Mutations in an antibody Fv designed against CutA

The target is the bacterial divalent-cation tolerance protein CutA: MSEAVRVVLCTCPDQDVAESIAESLVARRLAACVNILPGVMSVYRWQDVIEKEEEVQLLIKTTDERMAELVEQILFEHPYDVPEVIAPPAVDGHDAYLEWVRQCTRVQQ

The starting Fv, numbered sequentially along each chain, is: VH: QVQLKQSGPGLVQPGGSLSITCTVSGFSLTSYKVHWVRQSPGKGLEWLGVIVQLGSGFYNTPFTSRLSINKDNSKSQVFFKMNSLQSNDTAIYYCARLPGERMDMGAYWGQGTLVTVSA VL: DIQMTQSPVILSVSPGERVSFSCRASQSVSNSLHWYQQRTNGSPRLLIKYATELASGIPSRFSGSGSGTDFTLSINSVESEDIADYYCQQNYVGGATFGAGTKLELK

Computed backbone of the complex, before any changes:
Amino acid sequence: MSEAVRVVLCTCPDQDVAESIAESLVARRLAACVNILPGVMSVYRWQDVIEKEEEVQLLIKTTDERMAELVEQILFEHPYDVPEVIAPPAVDGHDAYLEWVRQCTRVQQ
Amino acid sequence: QVQLKQSGPGLVQPGGSLSITCTVSGFSLTSYKVHWVRQSPGKGLEWLGVIVQLGSGFYNTPFTSRLSINKDNSKSQVFFKMNSLQSNDTAIYYCARLPGERMDMGAYWGQGTLVTVSA
Amino acid sequence: DIQMTQSPVILSVSPGERVSFSCRASQSVSNSLHWYQQRTNGSPRLLIKYATELASGIPSRFSGSGSGTDFTLSINSVESEDIADYYCQQNYVGGATFGAGTKLELK
């Protein structure tokens, strides 16, 4: 079976955290590419208070095979106790790009 | 109330193994990381590693070959094991919950476990 | 690895004096810098979280300032119970790093 490609959403408190996590995931072959989107306003309820925070969004391109290790790595590196790390269902798209993602995330000997 | 309680002191022969159990209360191991830190006169406070919410351990580089951290969420226990101890591993070993954002931002430390590696 | 440098190694003061502790990070840790007090035979006790926020139950004579790489803990009027070692700790990304500590003693 071919590995499903996934886009993982992860929210970071600032650009420096986002860059550090993105570089780590690519260096470890846990992600092929990470988009870093600044200027995100998050609105959420915490302890019965509505909070608004400026944050940075990661879009992480990876595969099902790498998901477990990717999530554990983010939990280690991320400053939040409960960071956003969520993945929609598998993606379809340009076959050559999807294959590039699979090649970049294969475990090296 | 948040508490971390550690198993008692240890005497270890050179080359031996150290095992410490940290029992937590007042929080869930599925929601918080637990860190391990030791303190010695020569190196002060030294971060050893952490077990993250989903159960993977991450270790400071000098310890990756001889340290493992595991947990049992249902028993609220974290297990610290270090092998191949030498005299310079004599220290007080702590389990701790360190400050984190978006939840309880406090810090809570165990009482410490004195570990002596005989000469 | 992020290195944390504390200075001075020892502070000797009289009761009632103002004292400041310095902590410098080798790279920015934003505000993810925390201060601990450790009395003889005790576990570390959180004083200041996130550079400036006073931890629960800590007297208002303690304060913290700074961000990025340069941080200061201050006691505006030292009391005898403040005799202890003081440590800074960062946990910005990844694990944690502690400074070597500053010993506070009375003259």

Structures and outcomes here are computed rather than measured, so every effect on binding is a prediction.

The first candidate carries heavy-chain p.Ser56Ala and p.Arg102Pro, and its affinity is estimated to be close to that of the start, which remains the current lead. Ala56 loses the hydroxyl's hydrogen bond to target Glu72 but keeps the backbone one. Pro102 still rests on target Tyr80, while giving up arginine's hydrogen bond there, its packing on Tyr44 and its salt bridge to Glu55. These interactions seem dispensable, unless the mutations offset each other.

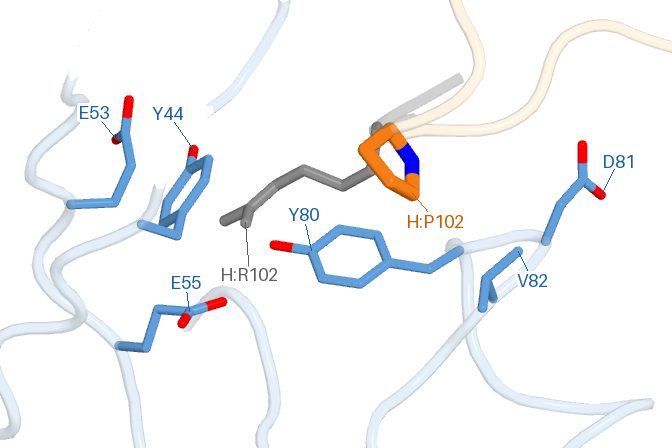
Heavy-chain p.Arg102Pro, with the old side chain in gray, the new one in orange, and target residues including Tyr44, Glu55 and Tyr80 in blue. These views use one predicted model apiece and draw its polar contacts as dashes; the discussion ignores those that don't recur across predictions.

According to the prediction, heavy-chain p.Phe58Ile with light-chain p.Gly95Asn makes the binder far worse at holding the target. Phe58 lies across Glu72, Gln73 and Phe76 of a target helix, and Gly95 grazes the same Phe76. The candidate cannot be placed reliably, so loss of the broad aromatic face is only a plausible cause.

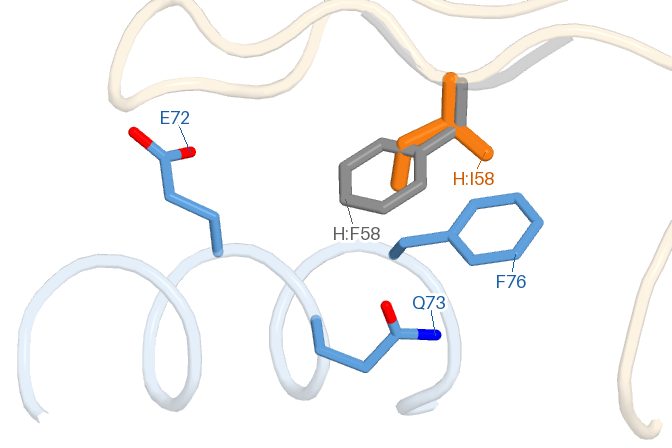
Heavy-chain p.Phe58Ile, laid onto the earlier pose beside target Glu72, Gln73 and Phe76.

In the modelled complex, the candidate with heavy-chain p.Tyr32Phe, p.Ser56Ala and p.Met103Leu binds more favorably and becomes the current lead. Phe32 still meets target Asp81, Ala56 keeps its backbone bond to target Glu72, and Leu103 takes over methionine's contacts with target Trp46, Asp81 and Val82. The less flexible leucine may settle more easily on this largely hydrophobic patch, but no new contact explains the gain.

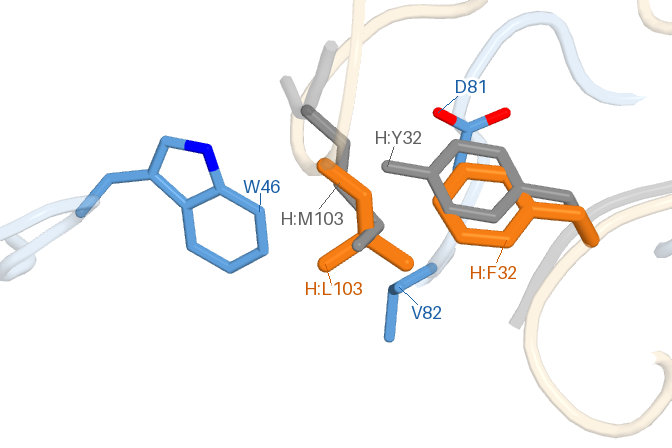
Heavy-chain p.Met103Leu and p.Tyr32Phe with target Trp46, Asp81 and Val82.

Heavy-chain p.Ser31Leu and p.Arg102Tyr are expected to leave the binder about as potent as the current lead, and are not kept. Residue 31 only brushes target Asp81 either way. Tyr102 lies against target Trp46 and Tyr80 but lacks arginine's polar bonds, and heavy-chain Glu101 loses its backbone bond to target Asp81. Aromatic packing may roughly repay those losses.

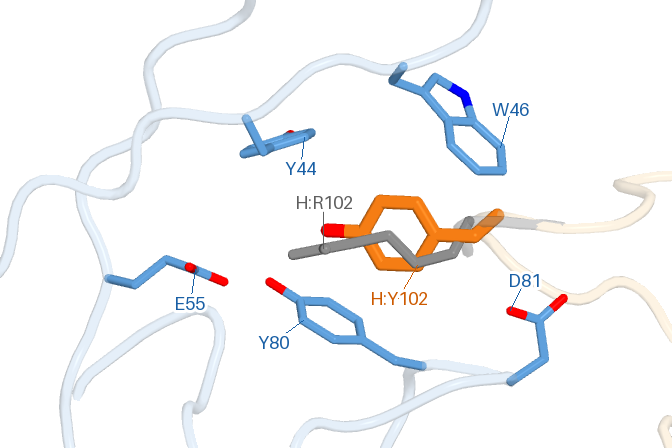
Heavy-chain p.Arg102Tyr with target Tyr44, Trp46, Glu55 and Tyr80.

Introducing heavy-chain p.Lys33Phe, p.Leu54Asn and p.Phe58Gly sharply decreases predicted affinity, leaving no trustworthy pose. In the current lead, Lys33 hydrogen-bonds to the backbone of target Leu75 and Phe76, near a helix end where exposed carbonyls suit an amine. Leu54 covers target Val71, Glu72 and Leu75. Removing the amine, the leucine and the Phe58 ring together probably strips away much of the grip on this helix.

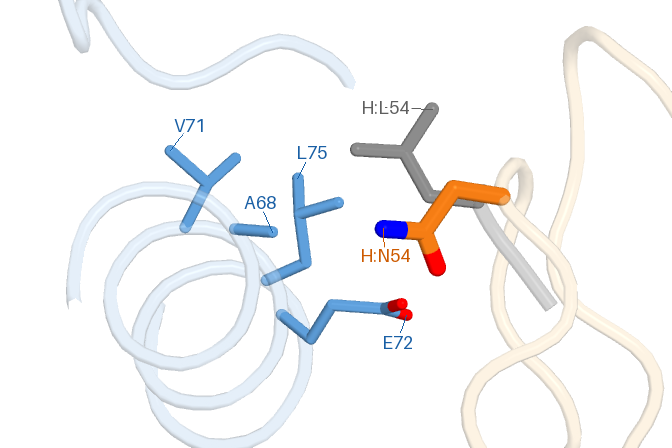
Heavy-chain p.Leu54Asn, superposed on the earlier pose near target Val71, Glu72 and Leu75.

Heavy-chain p.Leu103Ile with light-chain p.Gly95Leu is predicted to be affinity-neutral, so the current lead stands. Ile103 touches target Trp46, Asp81 and Val82 just as leucine does, suggesting that either aliphatic shape fits. Leu95 makes fuller contact with target Phe76 than glycine, yet the added packing brings no net benefit.

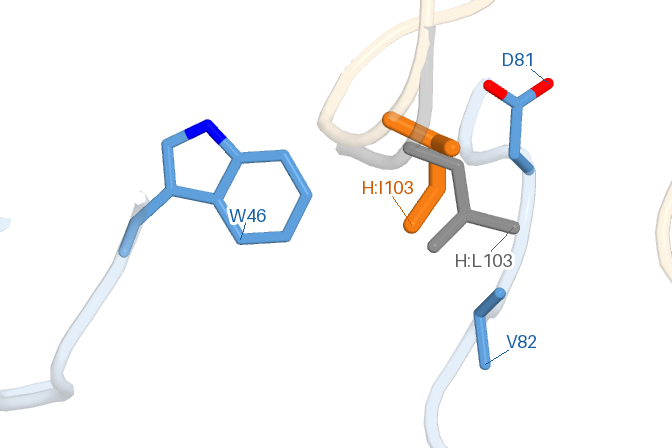
Heavy-chain p.Leu103Ile with target Trp46, Asp81 and Val82.

With heavy-chain p.Ala56Ile and p.Asp104Arg, affinity is estimated to be lower than that of the current lead. Ile56 still touches target Glu72 but loses its backbone bond there, perhaps because the branched side chain prevents a close approach. Residue 104 remains at the margin of target Asp81, while nearby heavy-chain Glu101 and Arg102 lose hydrogen bonds to target Asp81 and Tyr80, respectively. Either mutation could be responsible.

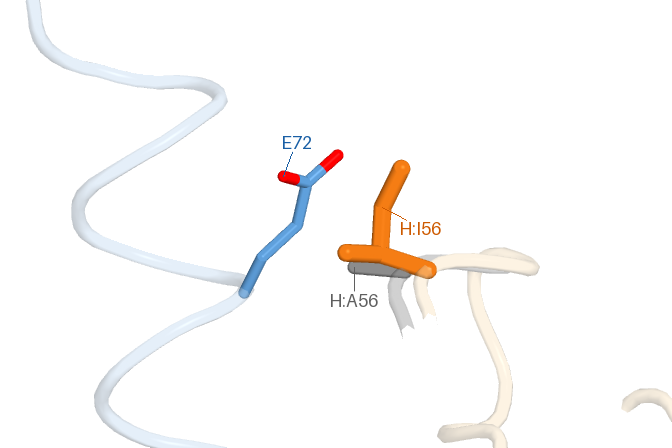
Heavy-chain p.Ala56Ile beside target Glu72.

According to the prediction, heavy-chain p.Arg102Tyr and p.Gly106Asn make the binder better at holding the target, and both are carried forward. Tyr102 again trades the salt bridge to target Glu55 for packing against Trp46 and Tyr80, and now also hydrogen-bonds to target Tyr44. Residue 106 makes no lasting contact before or after. Since the same tyrosine gives no gain alongside heavy-chain Leu31, context seems to matter, and Asn106 may help shape the loop.

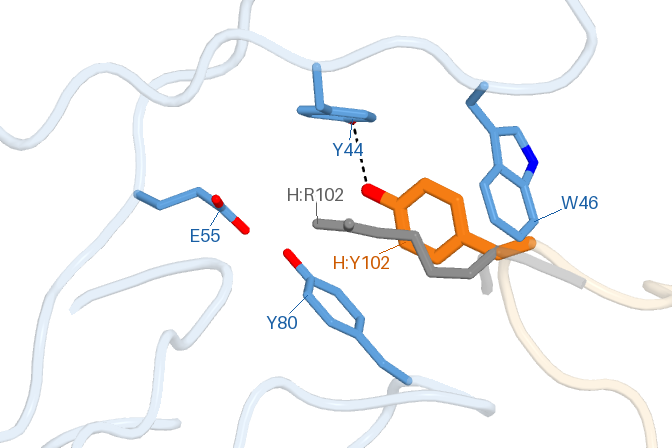
Heavy-chain p.Arg102Tyr among target Tyr44, Trp46, Glu55 and Tyr80.

In the modelled complex, the candidate with heavy-chain p.Val34Ile and light-chain p.Ser32Asn binds more favorably and takes over as the current lead. Residue 34 stays off the target, and Asn32 just reaches target Pro79, which serine does not. A hydrogen bond to target Asp81 passes from the backbone of heavy-chain Glu101 to that of Tyr102. This suggests a small loop adjustment, though the direct contacts explain little.

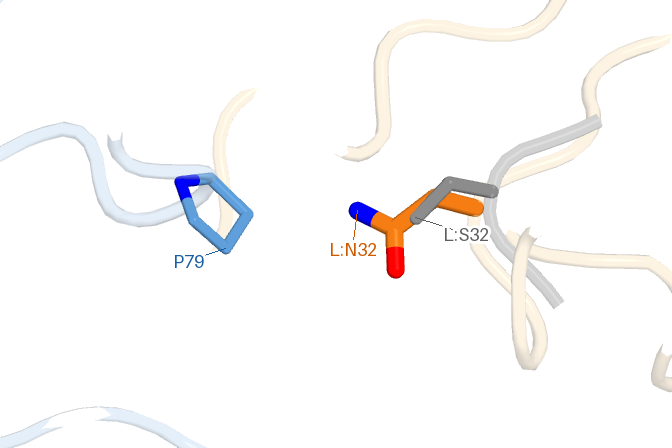
Light-chain p.Ser32Asn beside target Pro79.

Heavy-chain p.Phe58Leu and p.Asp104Glu are expected to render the binder far less potent than the current lead. No dependable pose emerges. Asp104 hardly meets target Asp81, and glutamate preserves its charge, so suspicion falls on removing the ring from target Glu72, Gln73 and Phe76. Isoleucine, glycine and now leucine at position 58 all accompany large losses, although none is tested alone.

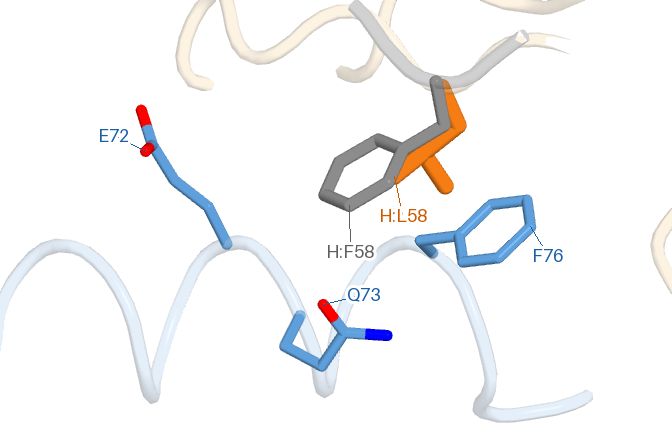
Heavy-chain p.Phe58Leu, laid onto the earlier pose beside target Glu72, Gln73 and Phe76.

Introducing heavy-chain p.Lys33Ile and p.Leu103Asp greatly decreases computed affinity, and the binding geometry becomes uncertain. Isoleucine cannot replace lysine's hydrogen bonds to the target backbone at Leu75 and Phe76. Aspartate would put a negative charge where leucine nestles against target Asp81 and Val82, inviting repulsion. Both effects could contribute.

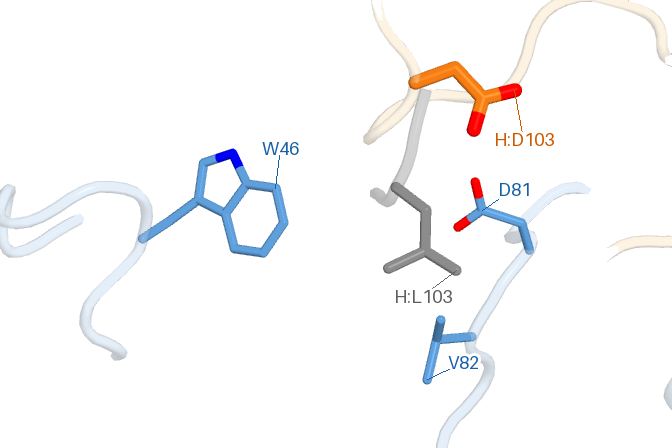
Heavy-chain p.Leu103Asp, superposed on the earlier pose near target Trp46, Asp81 and Val82.

Heavy-chain p.Val52Ala with light-chain p.Gly94Lys is predicted to be strongly affinity-reducing, with no well-defined complex. Val52 sits on target Glu72, Leu75 and Phe76, where alanine would probably leave a gap. Gly94 bonds backbone to backbone with target Glu77, a close approach that lysine may obstruct despite its complementary charge.

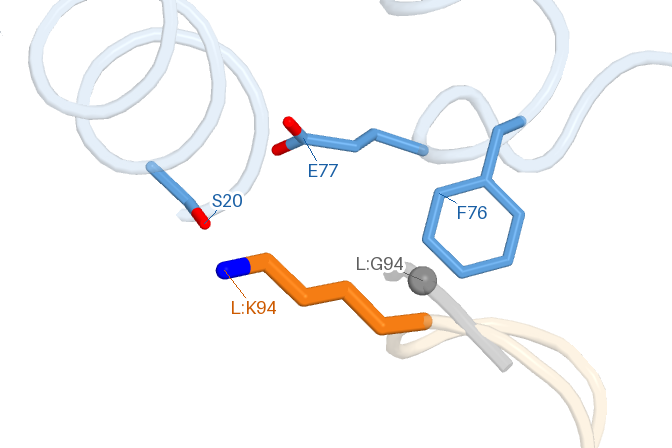
Light-chain p.Gly94Lys with target Ser20, Phe76 and Glu77.

With light-chain p.Asn32Phe and p.Val93Leu, affinity is estimated to be close to that of the current lead, which is retained. Phe32 turns a glancing contact into packing against target Pro79 and Tyr80. Leu93 keeps target Val17 and exchanges Glu77 for Ser20, while heavy-chain Lys33 loses its bond to target Phe76. The gains and losses appear to balance.

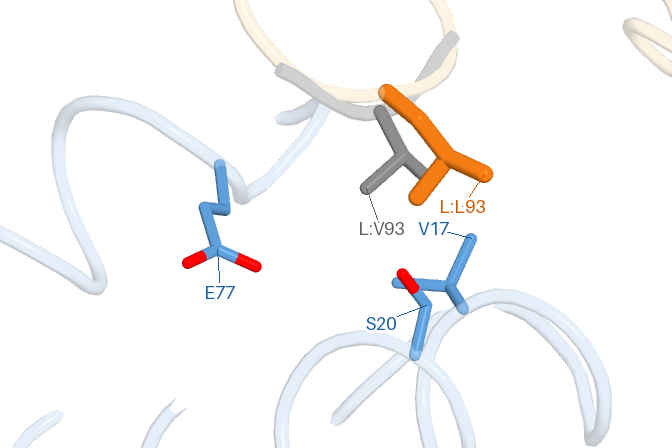
Light-chain p.Val93Leu with target Val17, Ser20 and Glu77.

According to the prediction, heavy-chain p.Met105Arg and light-chain p.Ser30Ala make the binder better at holding the target, and this candidate becomes the current lead. Neither position engages the target consistently before or after, and heavy-chain Lys33 loses its bond to target Phe76. The contacts do not account for the improvement.

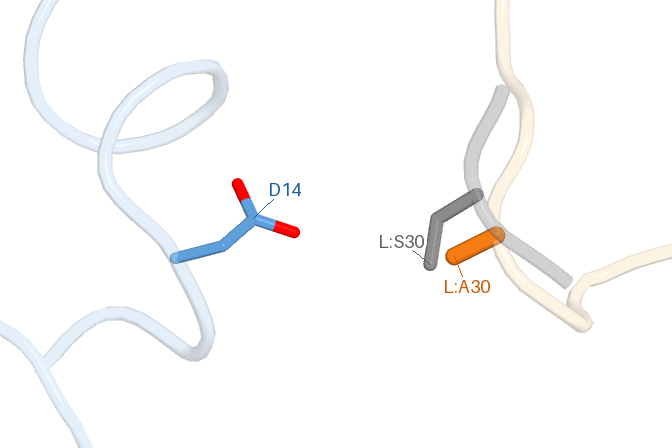
Light-chain p.Ser30Ala with target Asp14.

In the modelled complex, the candidate with heavy-chain p.Leu54Val and p.Leu103Gln binds less favorably than the current lead. The shorter Val54 reaches target Leu75 but no longer Val71 or Glu72, and heavy-chain Ala56 loses its backbone bond to that glutamate. Polar Gln103 only skims target Asp81, giving up leucine's backbone bond there and its packing on Asp81 and Val82. Both patches seem to loosen.

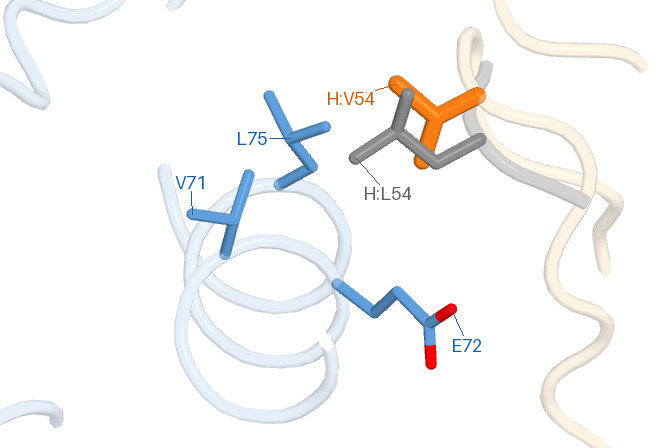
Heavy-chain p.Leu54Val with target Val71, Glu72 and Leu75.

The best design overall carries heavy-chain p.Tyr32Phe, p.Val34Ile, p.Ser56Ala, p.Arg102Tyr, p.Met103Leu, p.Met105Arg and p.Gly106Asn, with light-chain p.Ser30Ala and p.Ser32Asn. It is predicted to bind far better than the start, through a confidently modelled interface.

Its sequence is: VH: QVQLKQSGPGLVQPGGSLSITCTVSGFSLTSFKIHWVRQSPGKGLEWLGVIVQLGAGFYNTPFTSRLSINKDNSKSQVFFKMNSLQSNDTAIYYCARLPGEYLDRNAYWGQGTLVTVSA VL: DIQMTQSPVILSVSPGERVSFSCRASQSVANNLHWYQQRTNGSPRLLIKYATELASGIPSRFSGSGSGTDFTLSINSVESEDIADYYCQQNYVGGATFGAGTKLELK

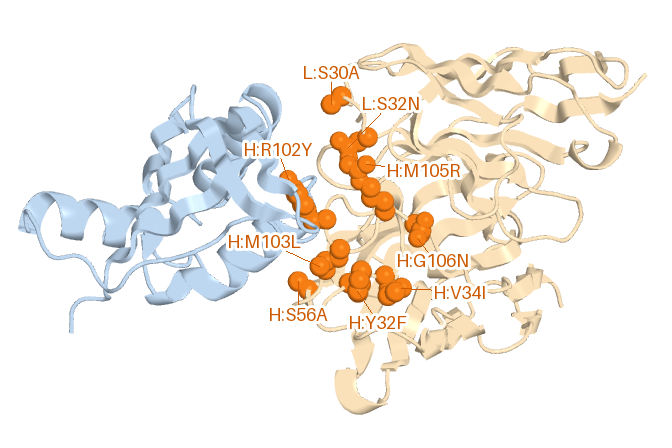
The final complex, with the target in pale blue, the binder in pale orange, and side chains that differ from the start as orange spheres.

The predictions favor a binder that covers the target helix from Val71 to Phe76 with hydrophobic side chains. On the heavy chain, that means an aromatic ring at 58 and the aliphatic bulk of Val52 and Leu54, supported by Trp47 and Val50. They also favor heavy-chain Lys33 as a donor to the helix backbone, a small residue at heavy-chain 56 beside target Glu72, and light-chain Gly94 against target Glu77. Light-chain Tyr92 and Val93 extend the interface over target Val17.

At the patch formed by target Tyr44, Trp46 and the Tyr80 to Val82 loop, the favored design has heavy-chain Tyr102 and Leu103, whose backbones hydrogen-bond to target Asp81. Position 102 tolerates quite different side chains, whereas 103 appears to need a hydrophobic one. Because the mutations come in groups, the cautions are inferences: avoid shrinking the residues that cover the helix, replacing heavy-chain Lys33, crowding the close backbone contacts, or making heavy-chain 103 polar or acidic.